Client: The target is a bacterial DUF35 domain-containing protein.

Target sequence: MKSRVPFRQGLFEEADGEGTLLGARCRQCGQIIFPRRETCLNCLGKDLEPVRLSRHGQLYSYTIVHMPSEHFPPPYAIGWIELAEGIRVFSQIRGWQESPLKTGRDMRLTIEKLWEEADREVTGYVFRPAGKGGAG

Starting minibinder: GKRRPYLVWLHPSDEPGTRIATLIDEYLEVLEVKTIKKKSRSVEFRGGRVFPYPSDKLDDHSSLVKVVYLEN

Modelled complex:
Amino acid sequence: MKSRVPFRQGLFEEADGEGTLLGARCRQCGQIIFPRRETCLNCLGKDLEPVRLSRHGQLYSYTIVHMPSEHFPPPYAIGWIELAEGIRVFSQIRGWQESPLKTGRDMRLTIEKLWEEADREVTGYVFRPAGKGGAG
Amino acid sequence: GKRRPYLVWLHPSDEPGTRIATLIDEYLEVLEVKTIKKKSRSVEFRGGRVFPYPSDKLDDHSSLVKVVYLEN
Repeated sequence: MKSRVPFRQGLFEEADGEGTLLGARCRQCGQIIFPRRETCLNCLGKDLEPVRLSRHGQLYSYTIVHMPSEHFPPPYAIGWIELAEGIRVFSQIRGWQESPLKTGRDMRLTIEKLWEEADREVTGYVFRPAGKGGAG
Repeated sequence: GKRRPYLVWLHPSDEPGTRIATLIDEYLEVLEVKTIKKKSRSVEFRGGRVFPYPSDKLDDHSSLVKVVYLEN
């Protein structure tokens, strides 16, 4: 049995089968950022509080990559997802072969296996088309 | 150092006359984002010059992805 580990600590959490991205809000100017940082990217303030980001957003831009990568066999999709907090998050996109992508489409966050190693499964966040026939 | 593969994704920008060049590692994590003019034929990342070409639209939507090998 392989343990599950995140590809990067501090980016997301998983509870009760649901994932959530972990950002920060600057108390000085209100800017929300992802990933969390100690300095606000807008005003350079250092008074930031943790915030859990929306699990849904809209597809802002995307592309299908047809070139091999170390961990991901082509084709695979990547894109920017615009969240309600007014920020864009870069993500791998899955489910696009079954449900075509279009700019503006509703997207939902999931935590999935990204690849396997000899002693562990590496997990991370992806976005998938939402509003579907599947779950809802 | 060992050279590693990165993706460079050239994609639309909100600012007229520009594009965004995004450097992405093997974990699909963004390392750098640069705004470049649409006329630009190259962009520099980590001391390496990348020549994104607006040739084939692999997904039909005005973006281009190239795999490049750069030193850490």

Consultant: The structures here are computed, so every effect on binding is a prediction, not a measurement.

Client: What happens with Asp14 to Leu, Leu28 to Ala and Glu29 to Pro in the binder?

Consultant: Predicted affinity falls sharply, and no reliable pose emerges. The edits remove the acids that pair with target Arg88 and Arg8, and trim a leucine lying against target Phe72, Tyr76, Ile78 and Gln92. Any of these losses could matter.

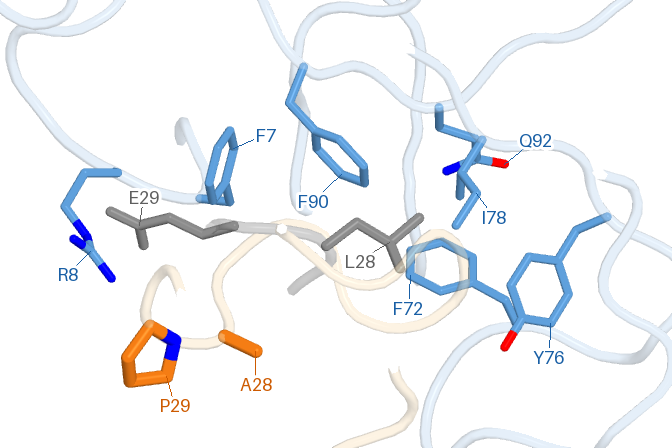
Leu28 to Ala and Glu29 to Pro on the earlier pose, with old side chains gray, new ones orange and target residues, including Arg8 and Phe72, blue. Each close-up shows one of several predicted models, with close polar atoms joined by dashes; a bond that most other predictions lack is treated as absent in the text.

Client: What about His11 to Leu with Lys66 to Trp?

Consultant: Predicted binding is weaker. Binder His11 hydrogen-bonds to target Trp80, which a leucine side chain cannot do. Binder position 66 only grazes target Met67 either way, so the lost bond is the likelier cause.

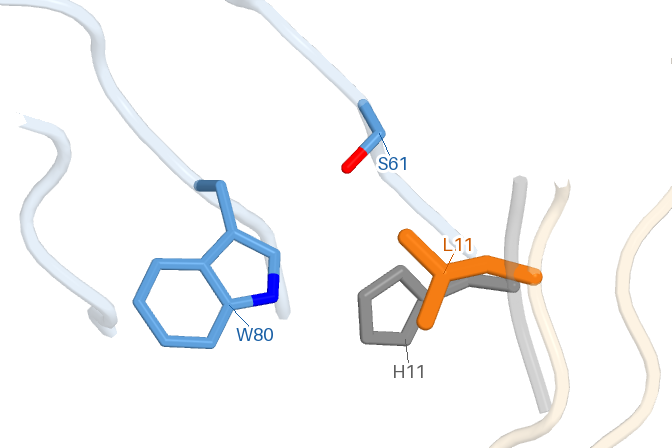
His11 to Leu, beside target Ser61 and Trp80.

Client: And Glu26 to Asp with Asp56 to Lys?

Consultant: Predicted affinity rises, and this variant becomes the running best. The shorter acid at binder position 26 rests against target Glu70 instead of His71, though the like charges remain close. Binder position 56 makes no lasting target contact, so the contacts leave the gain unexplained.

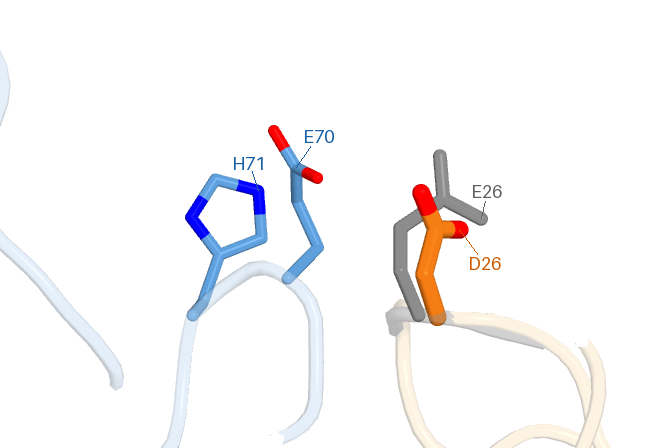
Glu26 to Asp, beside target Glu70 and His71.

Client: How do Trp9 to Tyr and Gly48 to Gln fare?

Consultant: They are predicted to improve binding, and both carry forward. Binder Tyr9 keeps most of tryptophan's packing while adding hydrogen bonds to target Ser61 and the Tyr62 backbone. Binder His11 and Thr22 also gain packing. The smaller polar ring plausibly fits these target strands better, although binder Gln48, which has no stable contact, could also contribute.

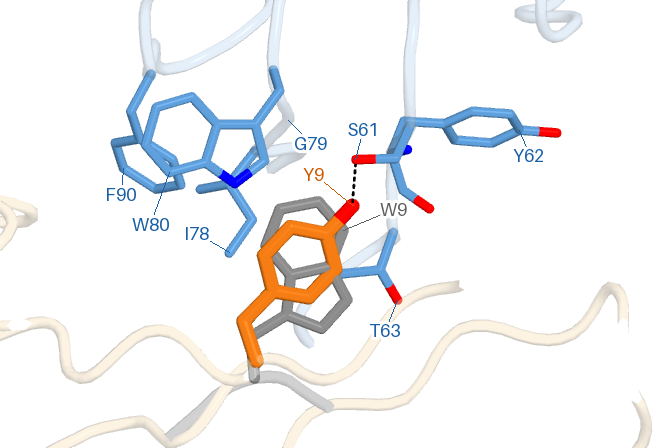
Trp9 to Tyr, with target residues including Ser61, Tyr62 and Trp80.

Client: What do Leu7 to Gln and Pro12 to Trp do?

Consultant: Predicted affinity decreases greatly. Binder Gln7 gains a hydrogen bond to target Tyr76, which leucine only brushes, and position 12 stays marginal to target Tyr60. Binder Val65 loses its packing against target Thr63. That hardly explains so large a drop, though replacing proline might disturb the binder's strand.

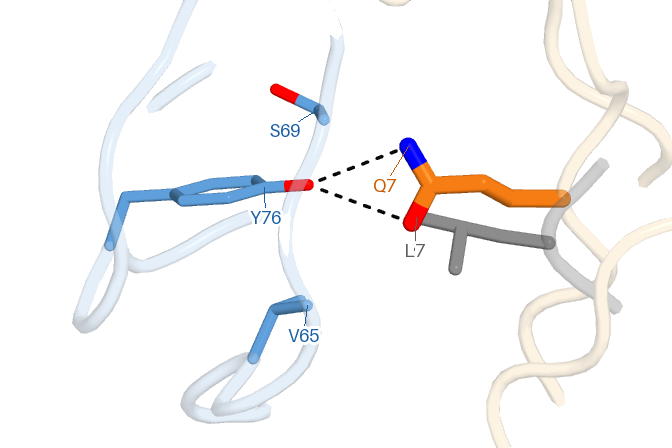
Leu7 to Gln, near target Val65, Ser69 and Tyr76.

Client: What about Asp14 to Phe with Val30 to Leu?

Consultant: Predicted binding is far weaker, with no dependable pose. Phenylalanine cannot reproduce the aspartate's salt bridge to target Arg88 or its side-chain hydrogen bonding with Tyr60. Leucine may also crowd target Trp80 and Phe90, where the valine sits.

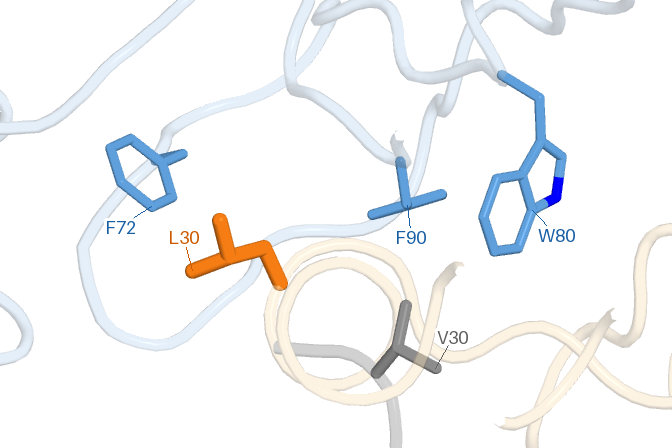
Val30 to Leu on the earlier pose, near target Phe72, Trp80 and Phe90.

Client: And Asp26 to Tyr with Leu28 to Arg?

Consultant: Predicted affinity falls steeply, and the binder shifts. Its Tyr26 loses the contact with target Glu70, while Arg28 leaves the leucine's site and merely skims target Phe7. That largely hydrophobic site probably accommodates a charge poorly.

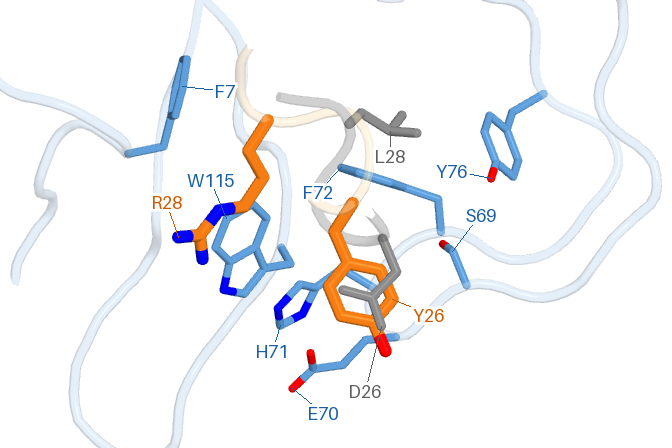
Leu28 to Arg and Asp26 to Tyr, with target residues including Phe7, Glu70 and Phe72.

Client: What comes of Ser13 to Ala, Tyr27 to Asn and Val30 to Ala?

Consultant: Predicted affinity increases, making this the running best. Binder Asn27 largely gives up tyrosine's packing against target His71 and Trp115, Ala30 keeps target Phe90 but loses Trp80, and position 13 stays peripheral. Elsewhere, binder His11 gains a hydrogen bond to target Ser61 and binder Val65 meets target Met67, while Tyr9 loses target Ile78. Smaller side chains may let the binder settle differently, but no single edit can take the credit.

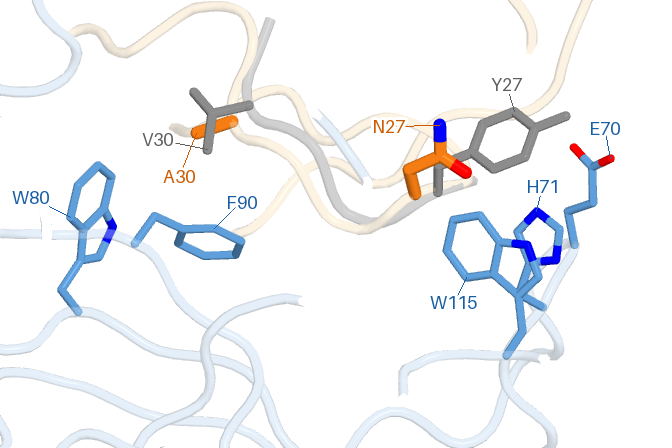
Tyr27 to Asn and Val30 to Ala, with target residues including His71, Phe90 and Trp115.

Client: How about Leu64 to Val with Glu71 to Asp?

Consultant: Predicted binding is essentially unchanged, so the running best stays. Neither binder position holds a target contact before or after these conservative edits, although binder Tyr9 regains target Ile78.

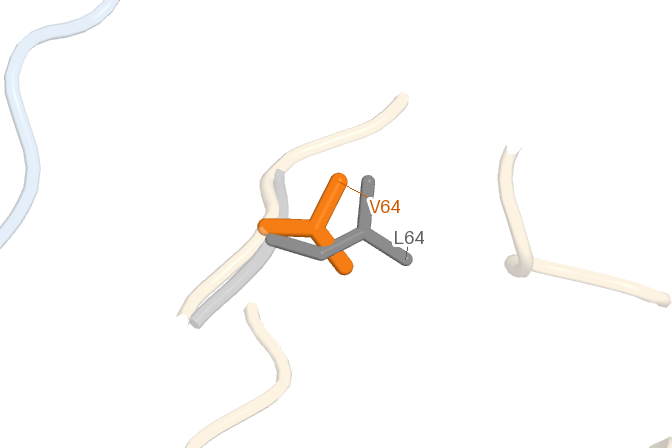
Leu64 to Val, with no target residue near enough to draw.

Client: And Tyr9 to Ile, Ala13 to Thr and Thr22 to Val?

Consultant: These are predicted to impair binding severely. Binder Ile9 lies against target Ile78 alone, losing the ring's packing and the hydrogen bonds to Ser61 and Tyr62. Binder Val22 touches target Trp80 and Phe90 but lacks threonine's bond to Trp80, while position 13 remains marginal. Hydrophobic contact seems a poor substitute for those bonds.

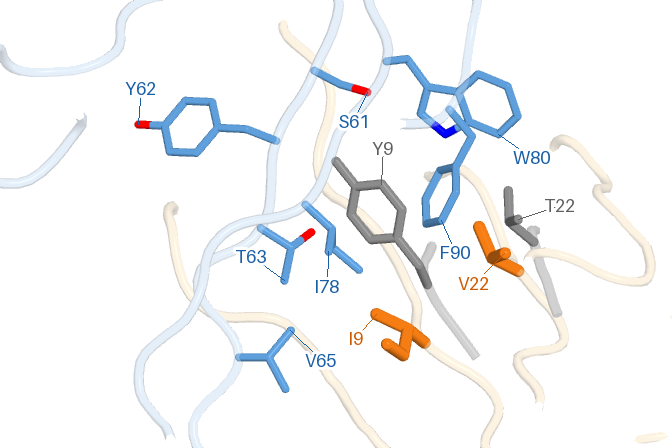
Tyr9 to Ile and Thr22 to Val, with target residues including Ser61, Tyr62 and Trp80.

Client: What happens with Val65 to Phe and Leu70 to Lys?

Consultant: Predicted affinity decreases. Binder Val65 nestles against target Thr63, Val65 and Met67, whereas phenylalanine only brushes Met67, suggesting that the ring fits poorly. Binder position 70 has no lasting contact either way.

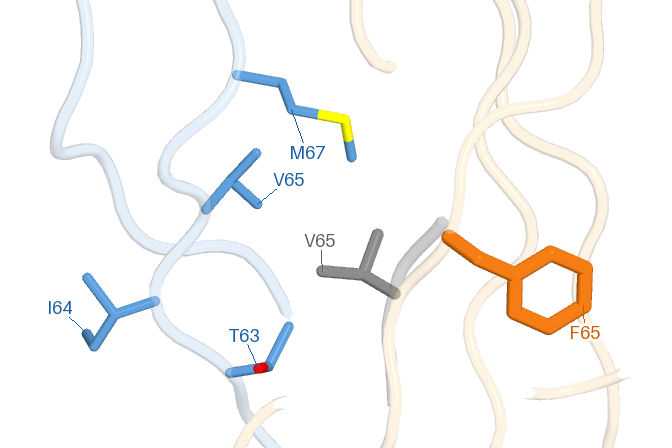
Binder Val65 to Phe, near target Thr63, Ile64, Val65 and Met67.

Client: What about Tyr9 to Arg, Leu28 to Gly and Val65 to Phe?

Consultant: Predicted binding is much weaker, and the binder cannot be placed with confidence. It loses the ring against target Tyr62 and Phe90, the leucine against Phe72 and Tyr76, and the valine against Thr63. Several anchors probably fail together.

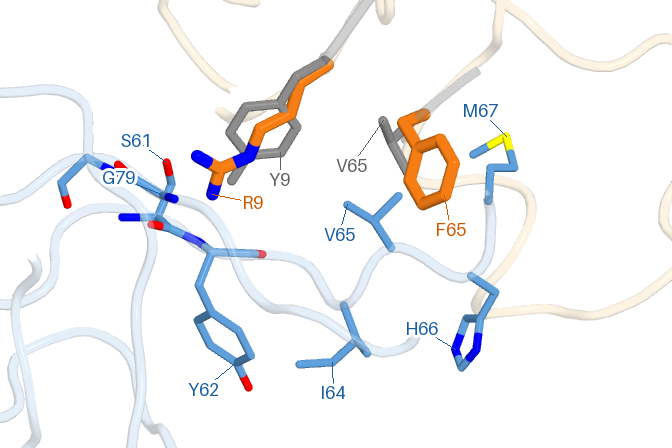
Tyr9 to Arg and Val65 to Phe on the earlier pose, with target residues including Tyr62 and Met67.

Client: And Ile24 to Trp, Asn27 to Tyr and Ala30 to Tyr?

Consultant: Predicted affinity falls a long way, again without a trustworthy pose. Binder Ile24 and Ala30 both touch target Phe90, where large rings may not fit. Tyr27 is tolerated in the starting binder, making it a less likely cause.

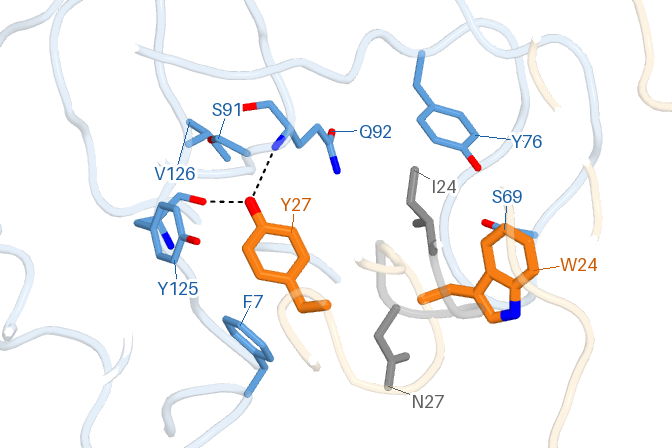
Asn27 to Tyr and Ile24 to Trp, with target residues including Phe7, Tyr76 and Gln92.

Client: How do Asn27 to Tyr, Ala30 to Pro and Val65 to Phe fare?

Consultant: They are predicted to impair binding. Binder Tyr27 gains packing against target Phe7, His71 and Trp115, and Pro30 keeps target Phe90. However, binder Phe65 misses target Thr63, and binder His11 and Thr22 lose hydrogen bonds to target Ser61 and Trp80, respectively. Those losses may outweigh the added packing.

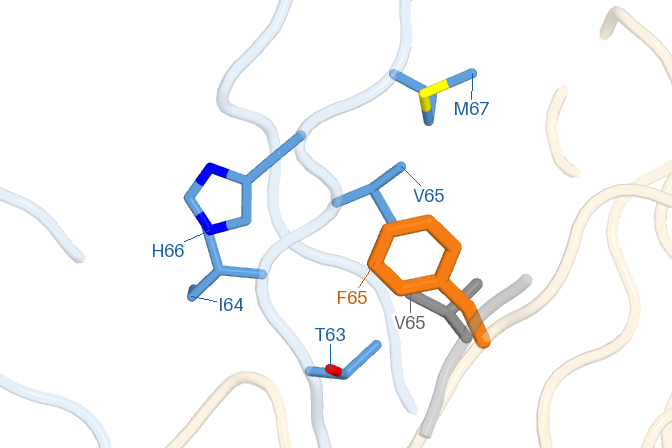
Binder Val65 to Phe, beside target Thr63 through Met67.

Client: What about Leu64 to Val with Val65 to Phe?

Consultant: Predicted binding is weaker. Binder Val64 reaches target Met67, but Phe65 loses the valine's snug packing, and His11 loses its bond to target Ser61. Since Leu64 to Val also appears in a neutral variant, phenylalanine is the likelier cause.

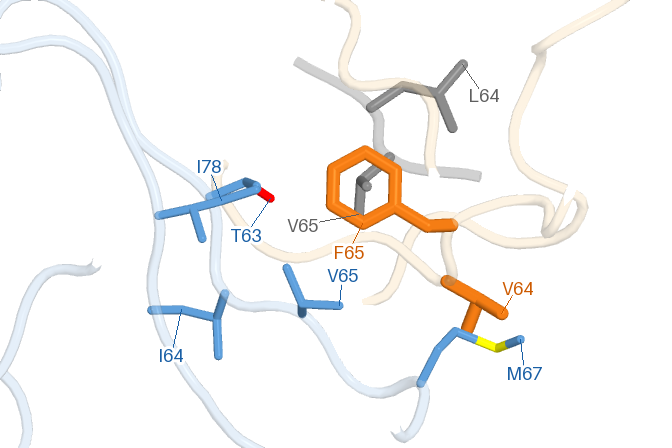
Binder Val65 to Phe and Leu64 to Val, with target residues including Thr63 and Met67.

Client: And Leu7 to Glu, Asp14 to Glu and Lys66 to Arg?

Consultant: Predicted affinity decreases sharply. Binder Glu14 keeps the charge yet loses the salt bridge to target Arg88 and the hydrogen bonds to Tyr60, suggesting that side-chain length matters. Binder positions 7 and 66 lose only faint contacts, though they may contribute.

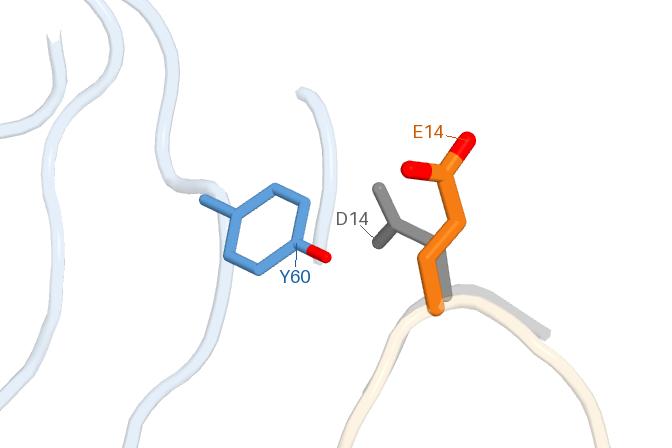
Asp14 to Glu beside target Tyr60, with the old binder laid onto the new pose.

Client: Which design is best overall?

Consultant: The one carrying Trp9 to Tyr, Ser13 to Ala, Glu26 to Asp, Tyr27 to Asn, Val30 to Ala, Gly48 to Gln and Asp56 to Lys. Its predicted binding is far stronger than the starting design's, and its interface is modelled with confidence.

Its sequence: GKRRPYLVYLHPADEPGTRIATLIDDNLEALEVKTIKKKSRSVEFRGQRVFPYPSKKLDDHSSLVKVVYLEN

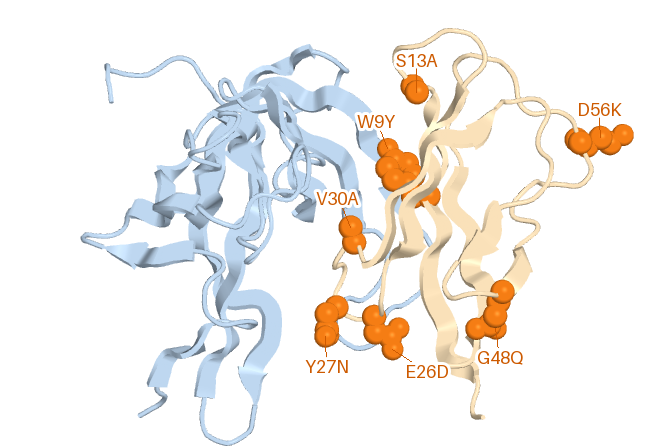
The whole final complex, with the target pale blue, the binder pale orange and side chains that differ from the start as orange spheres.

Client: What does this target want from a binder?

Consultant: The predictions favor hydrogen bonding combined with packing along the target's strands. That means binder Tyr9 against target Ser61 and Tyr62, binder His11 and Thr22 bonding to target Trp80, and a short acid at binder position 14 for target Tyr60 and Arg88. Binder Glu29 adds a salt bridge to target Arg8.

Around these, they favor compact hydrophobic side chains: binder Leu28 against target Phe72 and Tyr76, binder Ile24 and Ala30 against target Phe90, and binder Val65 and Val67 against target Met67.

Because the edits come in groups, rules for single positions remain inferences. Still, the predictions argue against removing the binder's polar anchors, lengthening Asp14, shrinking or charging Leu28, and placing bulky rings at positions 24, 30 or 65.